# Designing a minibinder against an ArsC family regulator

An isoleucine stands out at this site, a greasy side chain on a surface rich in lysines and arginines. It belongs to the target, a bacterial ArsC family transcriptional regulator, possibly represented here by a single domain. The binder is a 94-residue minibinder. All structures and binding outcomes below come from a model, and none is measured.

Target sequence: MKLYHYPKCSTCKQAIKFLRERGADAQLINIVEQTPSAQELEQMLAIYNGNIKKLFNTSGIQYRELAIKDRLPALSTQQAIELLVNNGMLIKRPFLLLGGNSQVKGAVGFKPEEWSELLV

Starting binder sequence: NKELEEKKDDAKYDLMQDFVYKIFDKLVEIDPEKKKEYREQLDNASFDDENPLPGVLKIAENAGEHAEEMIKYVIKEYYKFMEKIREEYKKLDQ

Modelled complex:
Amino acid sequence: MKLYHYPKCSTCKQAIKFLRERGADAQLINIVEQTPSAQELEQMLAIYNGNIKKLFNTSGIQYRELAIKDRLPALSTQQAIELLVNNGMLIKRPFLLLGGNSQVKGAVGFKPEEWSELLV
Amino acid sequence: NKELEEKKDDAKYDLMQDFVYKIFDKLVEIDPEKKKEYREQLDNASFDDENPLPGVLKIAENAGEHAEEMIKYVIKEYYKFMEKIREEYKKLDQ
Repeated sequence: MKLYHYPKCSTCKQAIKFLRERGADAQLINIVEQTPSAQELEQMLAIYNGNIKKLFNTSGIQYRELAIKDRLPALSTQQAIELLVNNGMLIKRPFLLLGGNSQVKGAVGFKPEEWSELLV
Repeated sequence: NKELEEKKDDAKYDLMQDFVYKIFDKLVEIDPEKKKEYREQLDNASFDDENPLPGVLKIAENAGEHAEEMIKYVIKEYYKFMEKIREEYKKLDQ
């Protein structure tokens, strides 16, 4: 399983602690140094039923400064994914992917109850 | 109902973004040399599904000689933010 995180994010630290306490072995990737791939973003988008806004860090300073709220309705899905690939601070974190090629599971944002169900 | 919960989440995140950005603007007004630091600190304190107040208060407490002014400002703006949420939720529940 892969966890894209930002080291200074307290929610990401909570998620890492949660995984360690349950013996889950996750590859930790700094989301600013290496963003999720376009394929991984498409997989997460499918988990959220095509709701691309769910993948954005909507409360972030960069989200506002880049006017993403106003731009997003005019972007294609492909354009929005390209924007996320190129701007790791815009991606909602922690970003968790697990499962095999045919049964990808995951979540963005740390919710202990939801993540407990993912690890079963 | 799922559609109602999504509308409430959208309103909450919009209002939270406005709140966090007001705090950012105030910090930069008082101490413009630390604009980059404040942006990073507030991005780390802004949580999509969490209460932003503890993280934002910690940043205000560390504003040096401006700490008391910033704490008062944060508390004032937080109460306004919470009231706006209550008003928007009340409208959506109708």

At the start, the binder's Tyr21 and Phe24 (first helix) and Arg39, Leu42 and Asp43 (second helix) gather around target Ile61. In a binder loop, Asp48 and Asp49 meet target Lys92. Every mutation is made in the binder, and each variant is built on and compared with the running best, initially the starting design.

## Gln17→Ser + Tyr21→Phe

What happens when two side chains on the first helix are trimmed?

Prediction: Affinity holds about level. Gln17 hydrogen-bonds to the backbone of target Thr58 and rests against target Arg64, while serine only grazes them. Phenylalanine keeps the tyrosine's packing on target Ile61, Arg64 and Glu65. The individual effects cannot be separated, and neither mutation is kept.

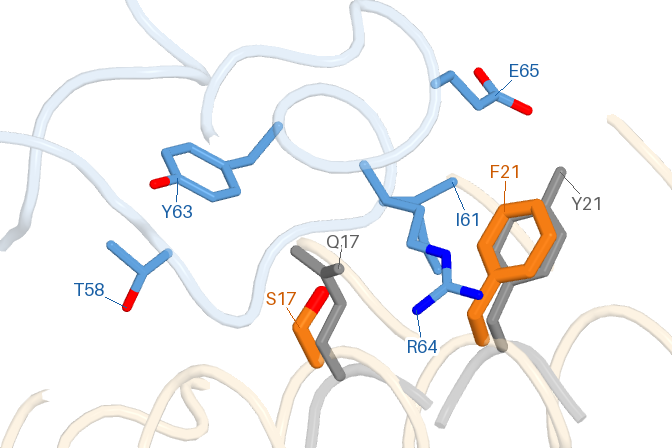
Gln17→Ser + Tyr21→Phe near target Thr58, Ile61, Arg64 and Glu65, with old side chains gray, new ones orange and target residues blue. Here and below, any dashes link polar atoms that lie close in one sampled model; the text follows the consensus of the predictions, so the two can differ.

## Tyr21→Gln

How does glutamine compare with the ring at position 21?

Prediction: Affinity falls, and the variant is set aside. Tyrosine lies against target Ile61, Arg64 and Glu65, but with glutamine the model cannot place the binder reliably. A flexible, polar side chain probably covers this patch less well than a flat ring.

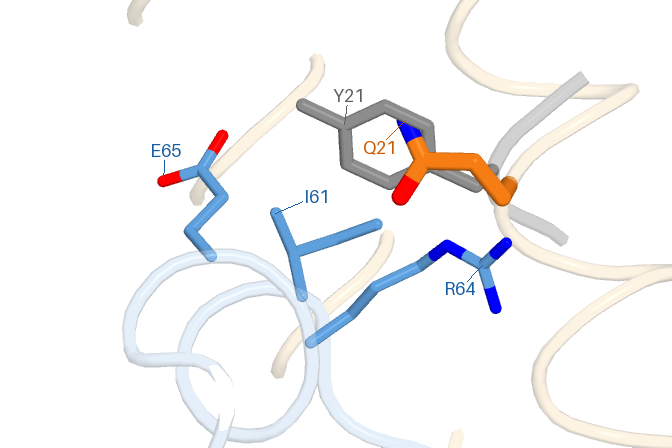
Tyr21→Gln beside target Ile61, Arg64 and Glu65.

## Asp10→Asn

What does neutralizing Asp10 on the first helix do?

Prediction: Affinity falls, so Asp10 stays. The aspartate only brushes target Lys53, and the variant's placement is uncertain. So faint a contact does not explain the loss.

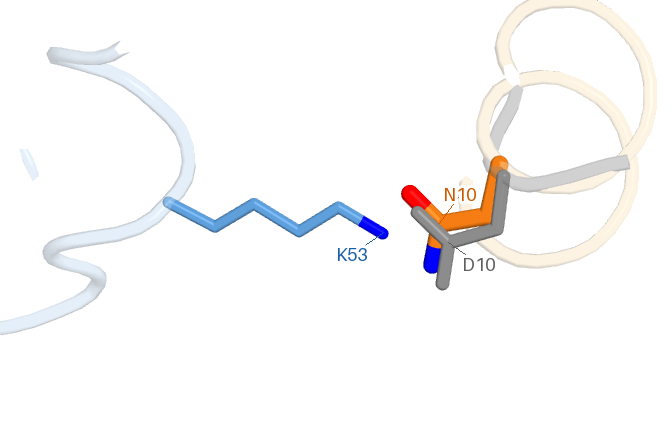
Asp10→Asn near target Lys53, with the variant laid onto the earlier design's pose.

## Asp49→Glu

What about a longer acid in the loop?

Prediction: Affinity scarcely moves, and Asp49 is retained. Both acids form a salt bridge with target Lys92, though glutamate trades packing on target Lys111 for packing on Lys92. Elsewhere, binder Phe47 gains contact with target Cys9. Either length seems able to serve the lysine.

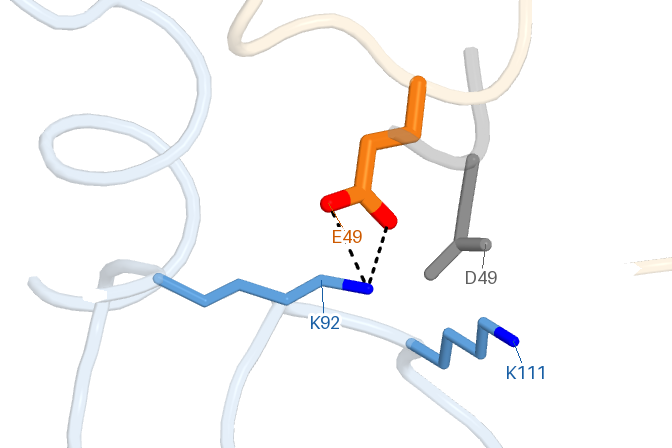
Asp49→Glu beside target Lys92 and Lys111.

## Asp48→Pro + Asp49→Glu

And if that glutamate comes with a proline next door?

Prediction: The pair makes affinity fall and is dropped. Asp48 hydrogen-bonds to target Ser59 and packs against target Lys92, Asp49's salt-bridge partner, whereas the variant finds no dependable position. Since Asp49→Glu alone is neutral, proline is the likely cause, removing a polar group and restricting the loop's backbone.

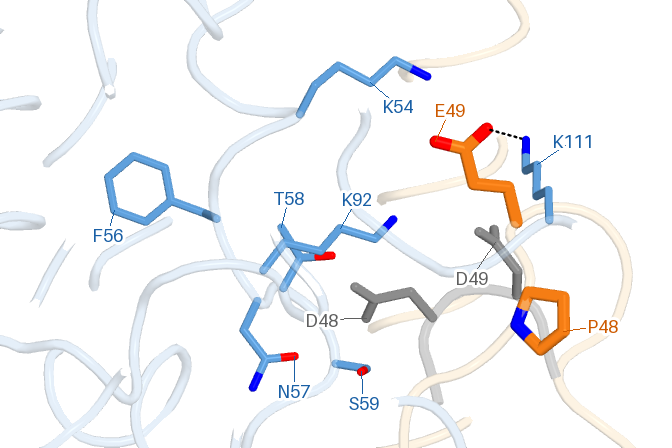
Asp48→Pro + Asp49→Glu near target Ser59, Lys92 and Lys111.

## Glu40→Leu

What does a hydrophobic residue do at position 40 on the second helix?

Prediction: There is no clear change in affinity, and Glu40 remains. Glutamate skims target Lys8, and leucine skims target Tyr6 and Met89. Neither appears close enough for its chemistry to matter much.

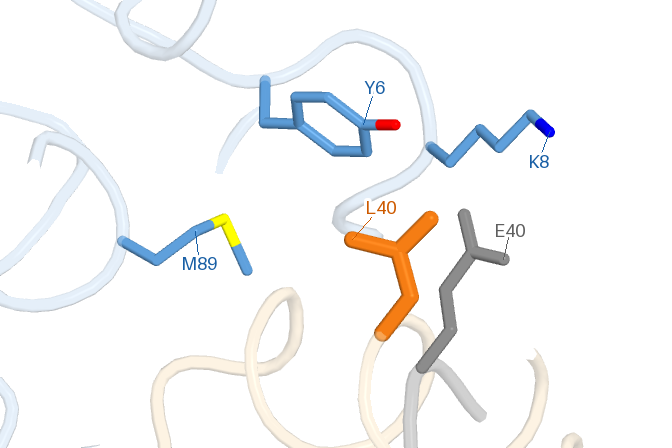
Glu40→Leu near target Tyr6, Lys8 and Met89.

## Asp49→Lys

What follows from reversing the charge at position 49?

Prediction: Affinity falls, and the lysine is discarded. Aspartate pairs with target Lys92 and touches target Lys111, while the variant cannot be docked with confidence. Given that glutamate is tolerated, repulsion between positive charges is a plausible reason.

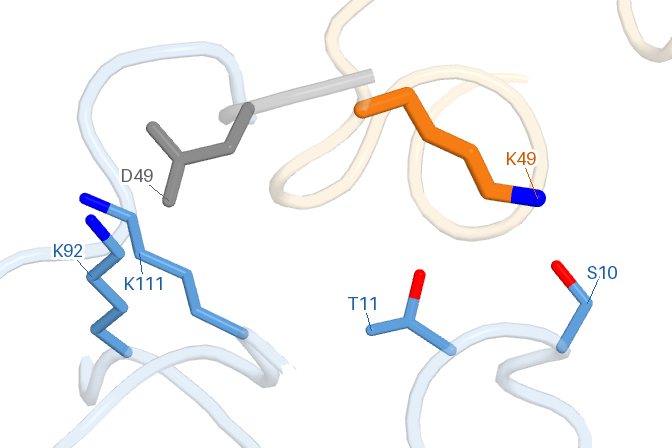
Asp49→Lys near target Lys92 and Lys111, with the variant laid onto the earlier design's pose.

## Asp48→Trp

How does a large aromatic residue fare at loop position 48?

Prediction: Here affinity falls, leaving the running best unchanged. Tryptophan cannot reproduce aspartate's acidic group beside target Ser59 and Lys92, and no trustworthy pose emerges. Together with the proline variant, this suggests that the spot prefers a small polar or acidic residue.

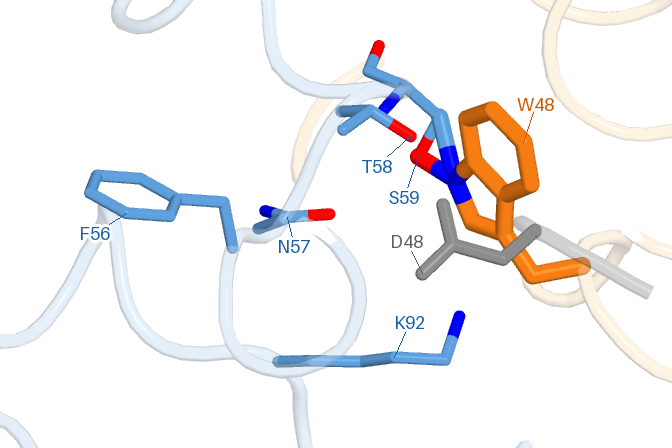
Asp48→Trp near target Asn57, Ser59 and Lys92.

## Ser46→Ala

What happens when loop residue Ser46 loses its hydroxyl?

Prediction: Affinity is essentially unchanged, and Ser46 stays. Serine hardly reaches target Ser59, while alanine packs against it. In this pose the hydroxyl seems to contribute little.

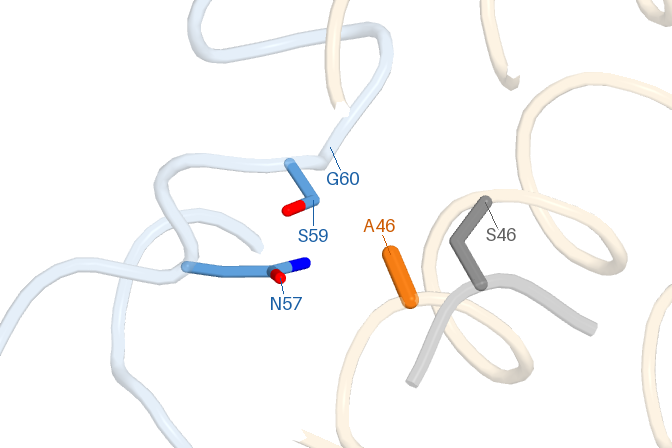
Ser46→Ala near target Asn57, Ser59 and Gly60.

## Tyr13→Leu

How does leucine compare with tyrosine at position 13 on the first helix?

Prediction: Affinity rises, making this the running best. Tyrosine just grazes target Thr58 and Lys92, whereas leucine packs on target Lys53 and Lys54, probably against their hydrocarbon stems.

The pose shifts too. Binder Val20 and Tyr21 reach target Ser59, and Tyr21 hydrogen-bonds to the backbone of target Thr58. Binder Asp14 and Asp18 lose their salt bridges to target Lys69 and Arg64, respectively. The gain may reflect this whole rearrangement.

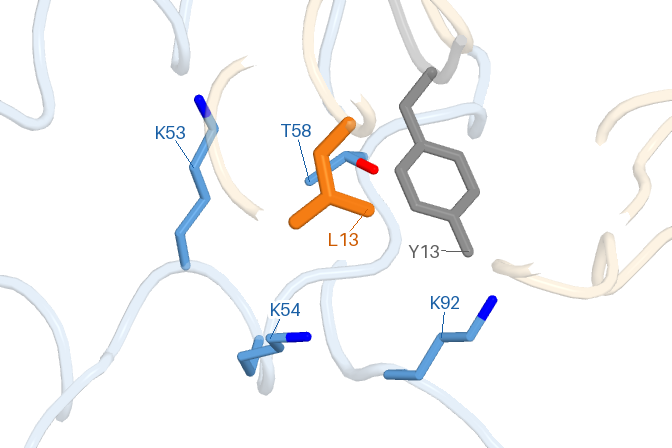
Tyr13→Leu among target Lys53, Lys54, Thr58 and Lys92.

## Ser46→Ile

What does a branched side chain do at position 46?

Prediction: Affinity falls sharply, and the mutation is rejected. In the shifted pose, Ser46 hydrogen-bonds through its backbone to target Thr11 and also bonds to the backbone of target Arg93. With isoleucine, the model finds no convincing arrangement. Bulk probably disrupts this close approach, although the tolerated alanine was tried only in the earlier pose.

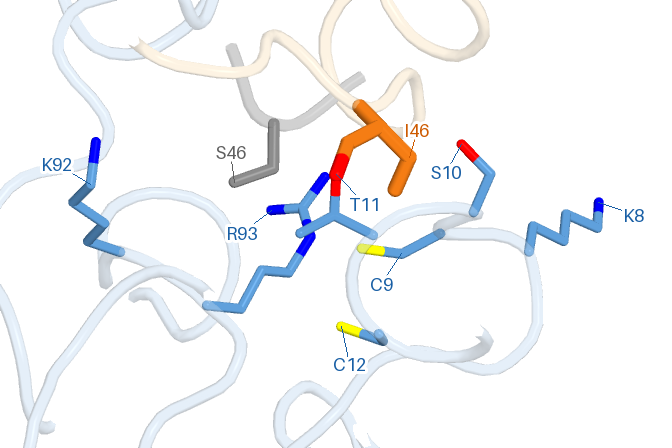
Ser46→Ile near target Cys9, Thr11, Lys92 and Arg93.

## Glu6→Asn

What about a shorter, neutral residue early in the first helix?

Prediction: A large rise in affinity makes this the running best. Glutamate barely reaches target Asn49, but asparagine hydrogen-bonds to that residue's backbone and packs on target Asn51. Unlike a charged carboxylate, an amide can donate as well as accept hydrogen bonds, which may suit this loop. Farther along, binder Asp14 gains packing on target Lys69, and binder Gln17 on target Thr58.

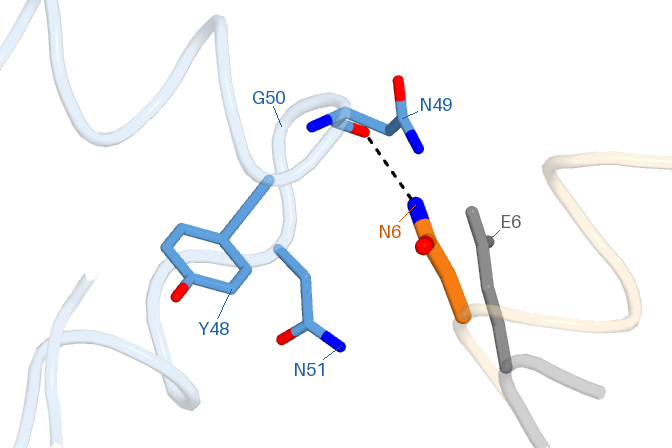
Glu6→Asn beside target Tyr48, Asn49 and Asn51.

## Tyr21→Phe

What does removing the hydroxyl of Tyr21 do on its own?

Prediction: Affinity rises, and Phe21 joins the running best. Tyrosine now hydrogen-bonds to the backbone of target Thr58, Gly60 and Arg64. Phenylalanine gives up those bonds, keeps the packing on target Ser59, Gly60 and Arg64, and adds target Ile61. Hydrophobic contact may be worth more here than a hydroxyl that must shed water to bind. The earlier, neutral variant containing Phe21 had a different pose and a second mutation.

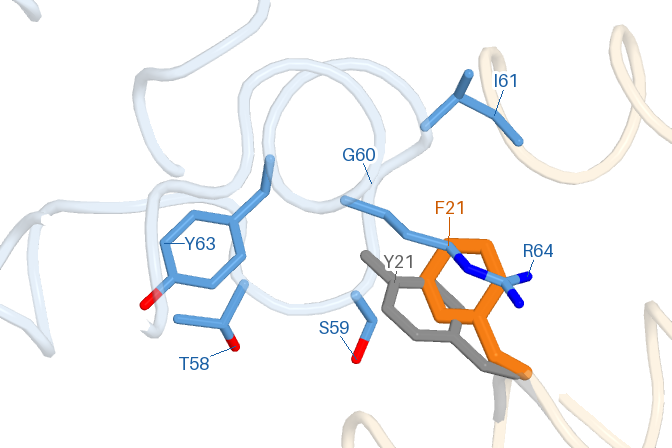
Tyr21→Phe against target Thr58, Ser59, Gly60, Ile61 and Arg64.

## Asp14→Tyr

How does an aromatic ring fare at position 14 on the first helix?

Prediction: Affinity falls steeply, so Asp14 is kept. It forms a salt bridge with target Lys53 and lies against target Lys69, while the tyrosine variant has no reliable pose. Lost charge and added bulk could both matter between these lysines.

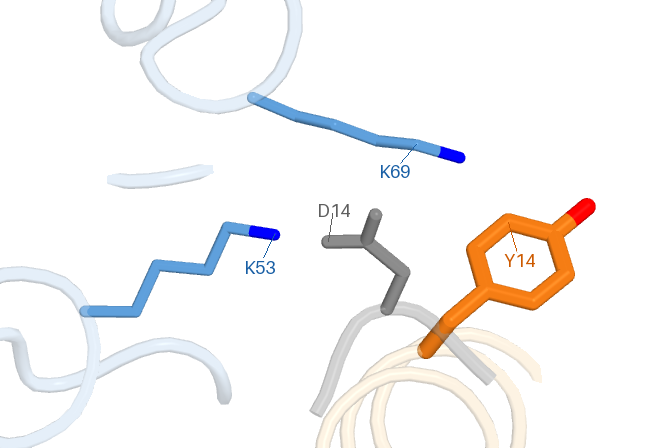
Asp14→Tyr near target Lys53 and Lys69.

## Asp10→Glu

What happens when the acid at position 10 is lengthened?

Prediction: Affinity stays much the same, and glutamate is not adopted. Aspartate now hydrogen-bonds to target Asn51 and packs on target Lys53. Glutamate keeps only the packing, so the hydrogen bond appears dispensable.

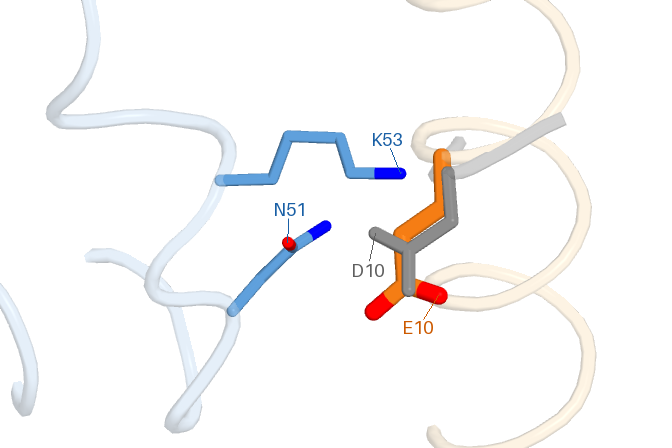
Asp10→Glu beside target Asn51 and Lys53.

## Asp10→Asn + Gln17→Ser

What do these two first-helix mutations do together?

Prediction: With both, affinity rises, and the pair enters the running best. Asn10 preserves the aspartate's contacts with target Asn51 and Lys53. Ser17 replaces glutamine's packing on target Thr58 and Tyr63 with a hydrogen bond to the Thr58 backbone. Binder Asp9 loses its salt bridge to target Lys54.

Neither mutation can be credited alone. Asp10→Asn lowers predicted affinity in the starting design, so its effect probably depends on the pose or its companion.

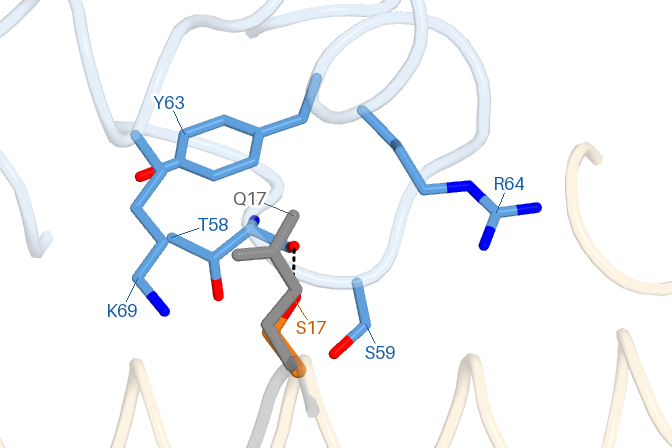
Gln17→Ser near target Thr58, Tyr63 and Arg64.

## Asp25→Glu + Asp49→Asn

What comes of lengthening an acid on the first helix while neutralizing one in the loop?

Prediction: Affinity falls a long way, and both mutations are discarded. Asp25 forms a salt bridge with target Arg64, but glutamate holds no lasting contact. Position 49 only brushes target Lys111 with either residue. Binder Asn6 also loses its hydrogen bond to target Asn49, and binder Val20 and Phe21 leave target Ser59. The broken bridge is a plausible cause, but the lost loop charge may contribute.

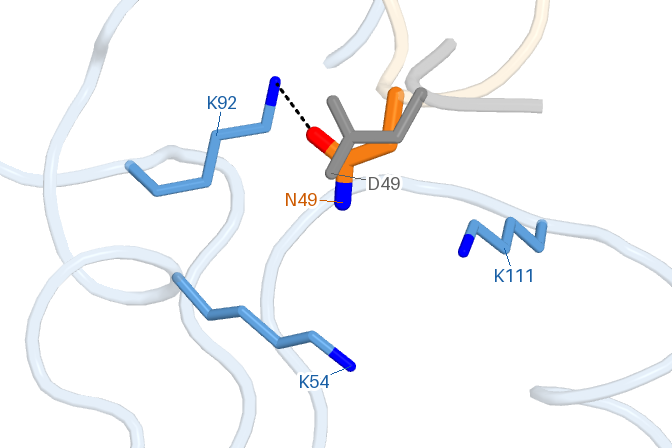
Asp49→Asn near target Lys54, Lys92 and Lys111.

## Lys2→Gln

What does removing a charge near the binder's N-terminus do?

Prediction: Affinity is about unchanged, so Lys2 stays. Both residues rest on target Asn49, suggesting that this contact needs no charge. Binder Asp9 regains its salt bridge with target Lys54 without evident benefit.

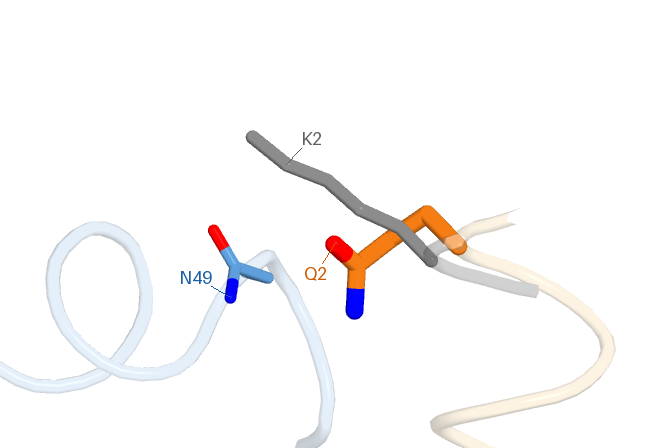
Lys2→Gln beside target Asn49.

## What this target wants from a binder

The best design overall carries Glu6→Asn + Asp10→Asn + Tyr13→Leu + Gln17→Ser + Tyr21→Phe. Its predicted affinity is far above that of the start, and its interface is modelled with confidence.

Final binder sequence: NKELENKKDNAKLDLMSDFVFKIFDKLVEIDPEKKKEYREQLDNASFDDENPLPGVLKIAENAGEHAEEMIKYVIKEYYKFMEKIREEYKKLDQ

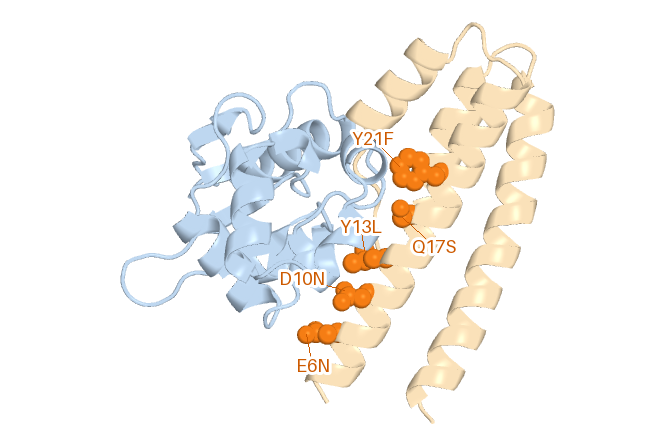
The whole final complex, with the target pale blue, the binder pale orange and side chains that differ from the start as orange spheres.

The predictions favor hydrophobic packing bordered by polar contacts. Binder Phe21 covers target Ile61 with help from Phe24 and Leu42, which were never varied, and binder Leu13 lies along target Lys53 and Lys54. An amide at binder position 6 suits the target's Asn49 loop. Asn10 and Ser17, supported only as a pair, hydrogen-bond to target Asn51 and Thr58.

Binder Asp14, Asp18 and Asp25 pair with target Lys53, Lys69 and Arg64, respectively, while binder Arg39 meets target Glu65. The binder loop hydrogen-bonds to target Thr11, Lys92 and Arg93, largely through its backbone, and appears to need a small residue at 46. Aspartate at 48 and an acid at 49 are favored, at least in the starting pose.

The predictions argue against bulk at binder positions 14, 46 and 48, glutamine at 21, proline at 48, lysine at 49, and Asp25→Glu combined with Asp49→Asn. They also favor retesting a mutation once the pose shifts, because the same side chain may then meet different neighbors.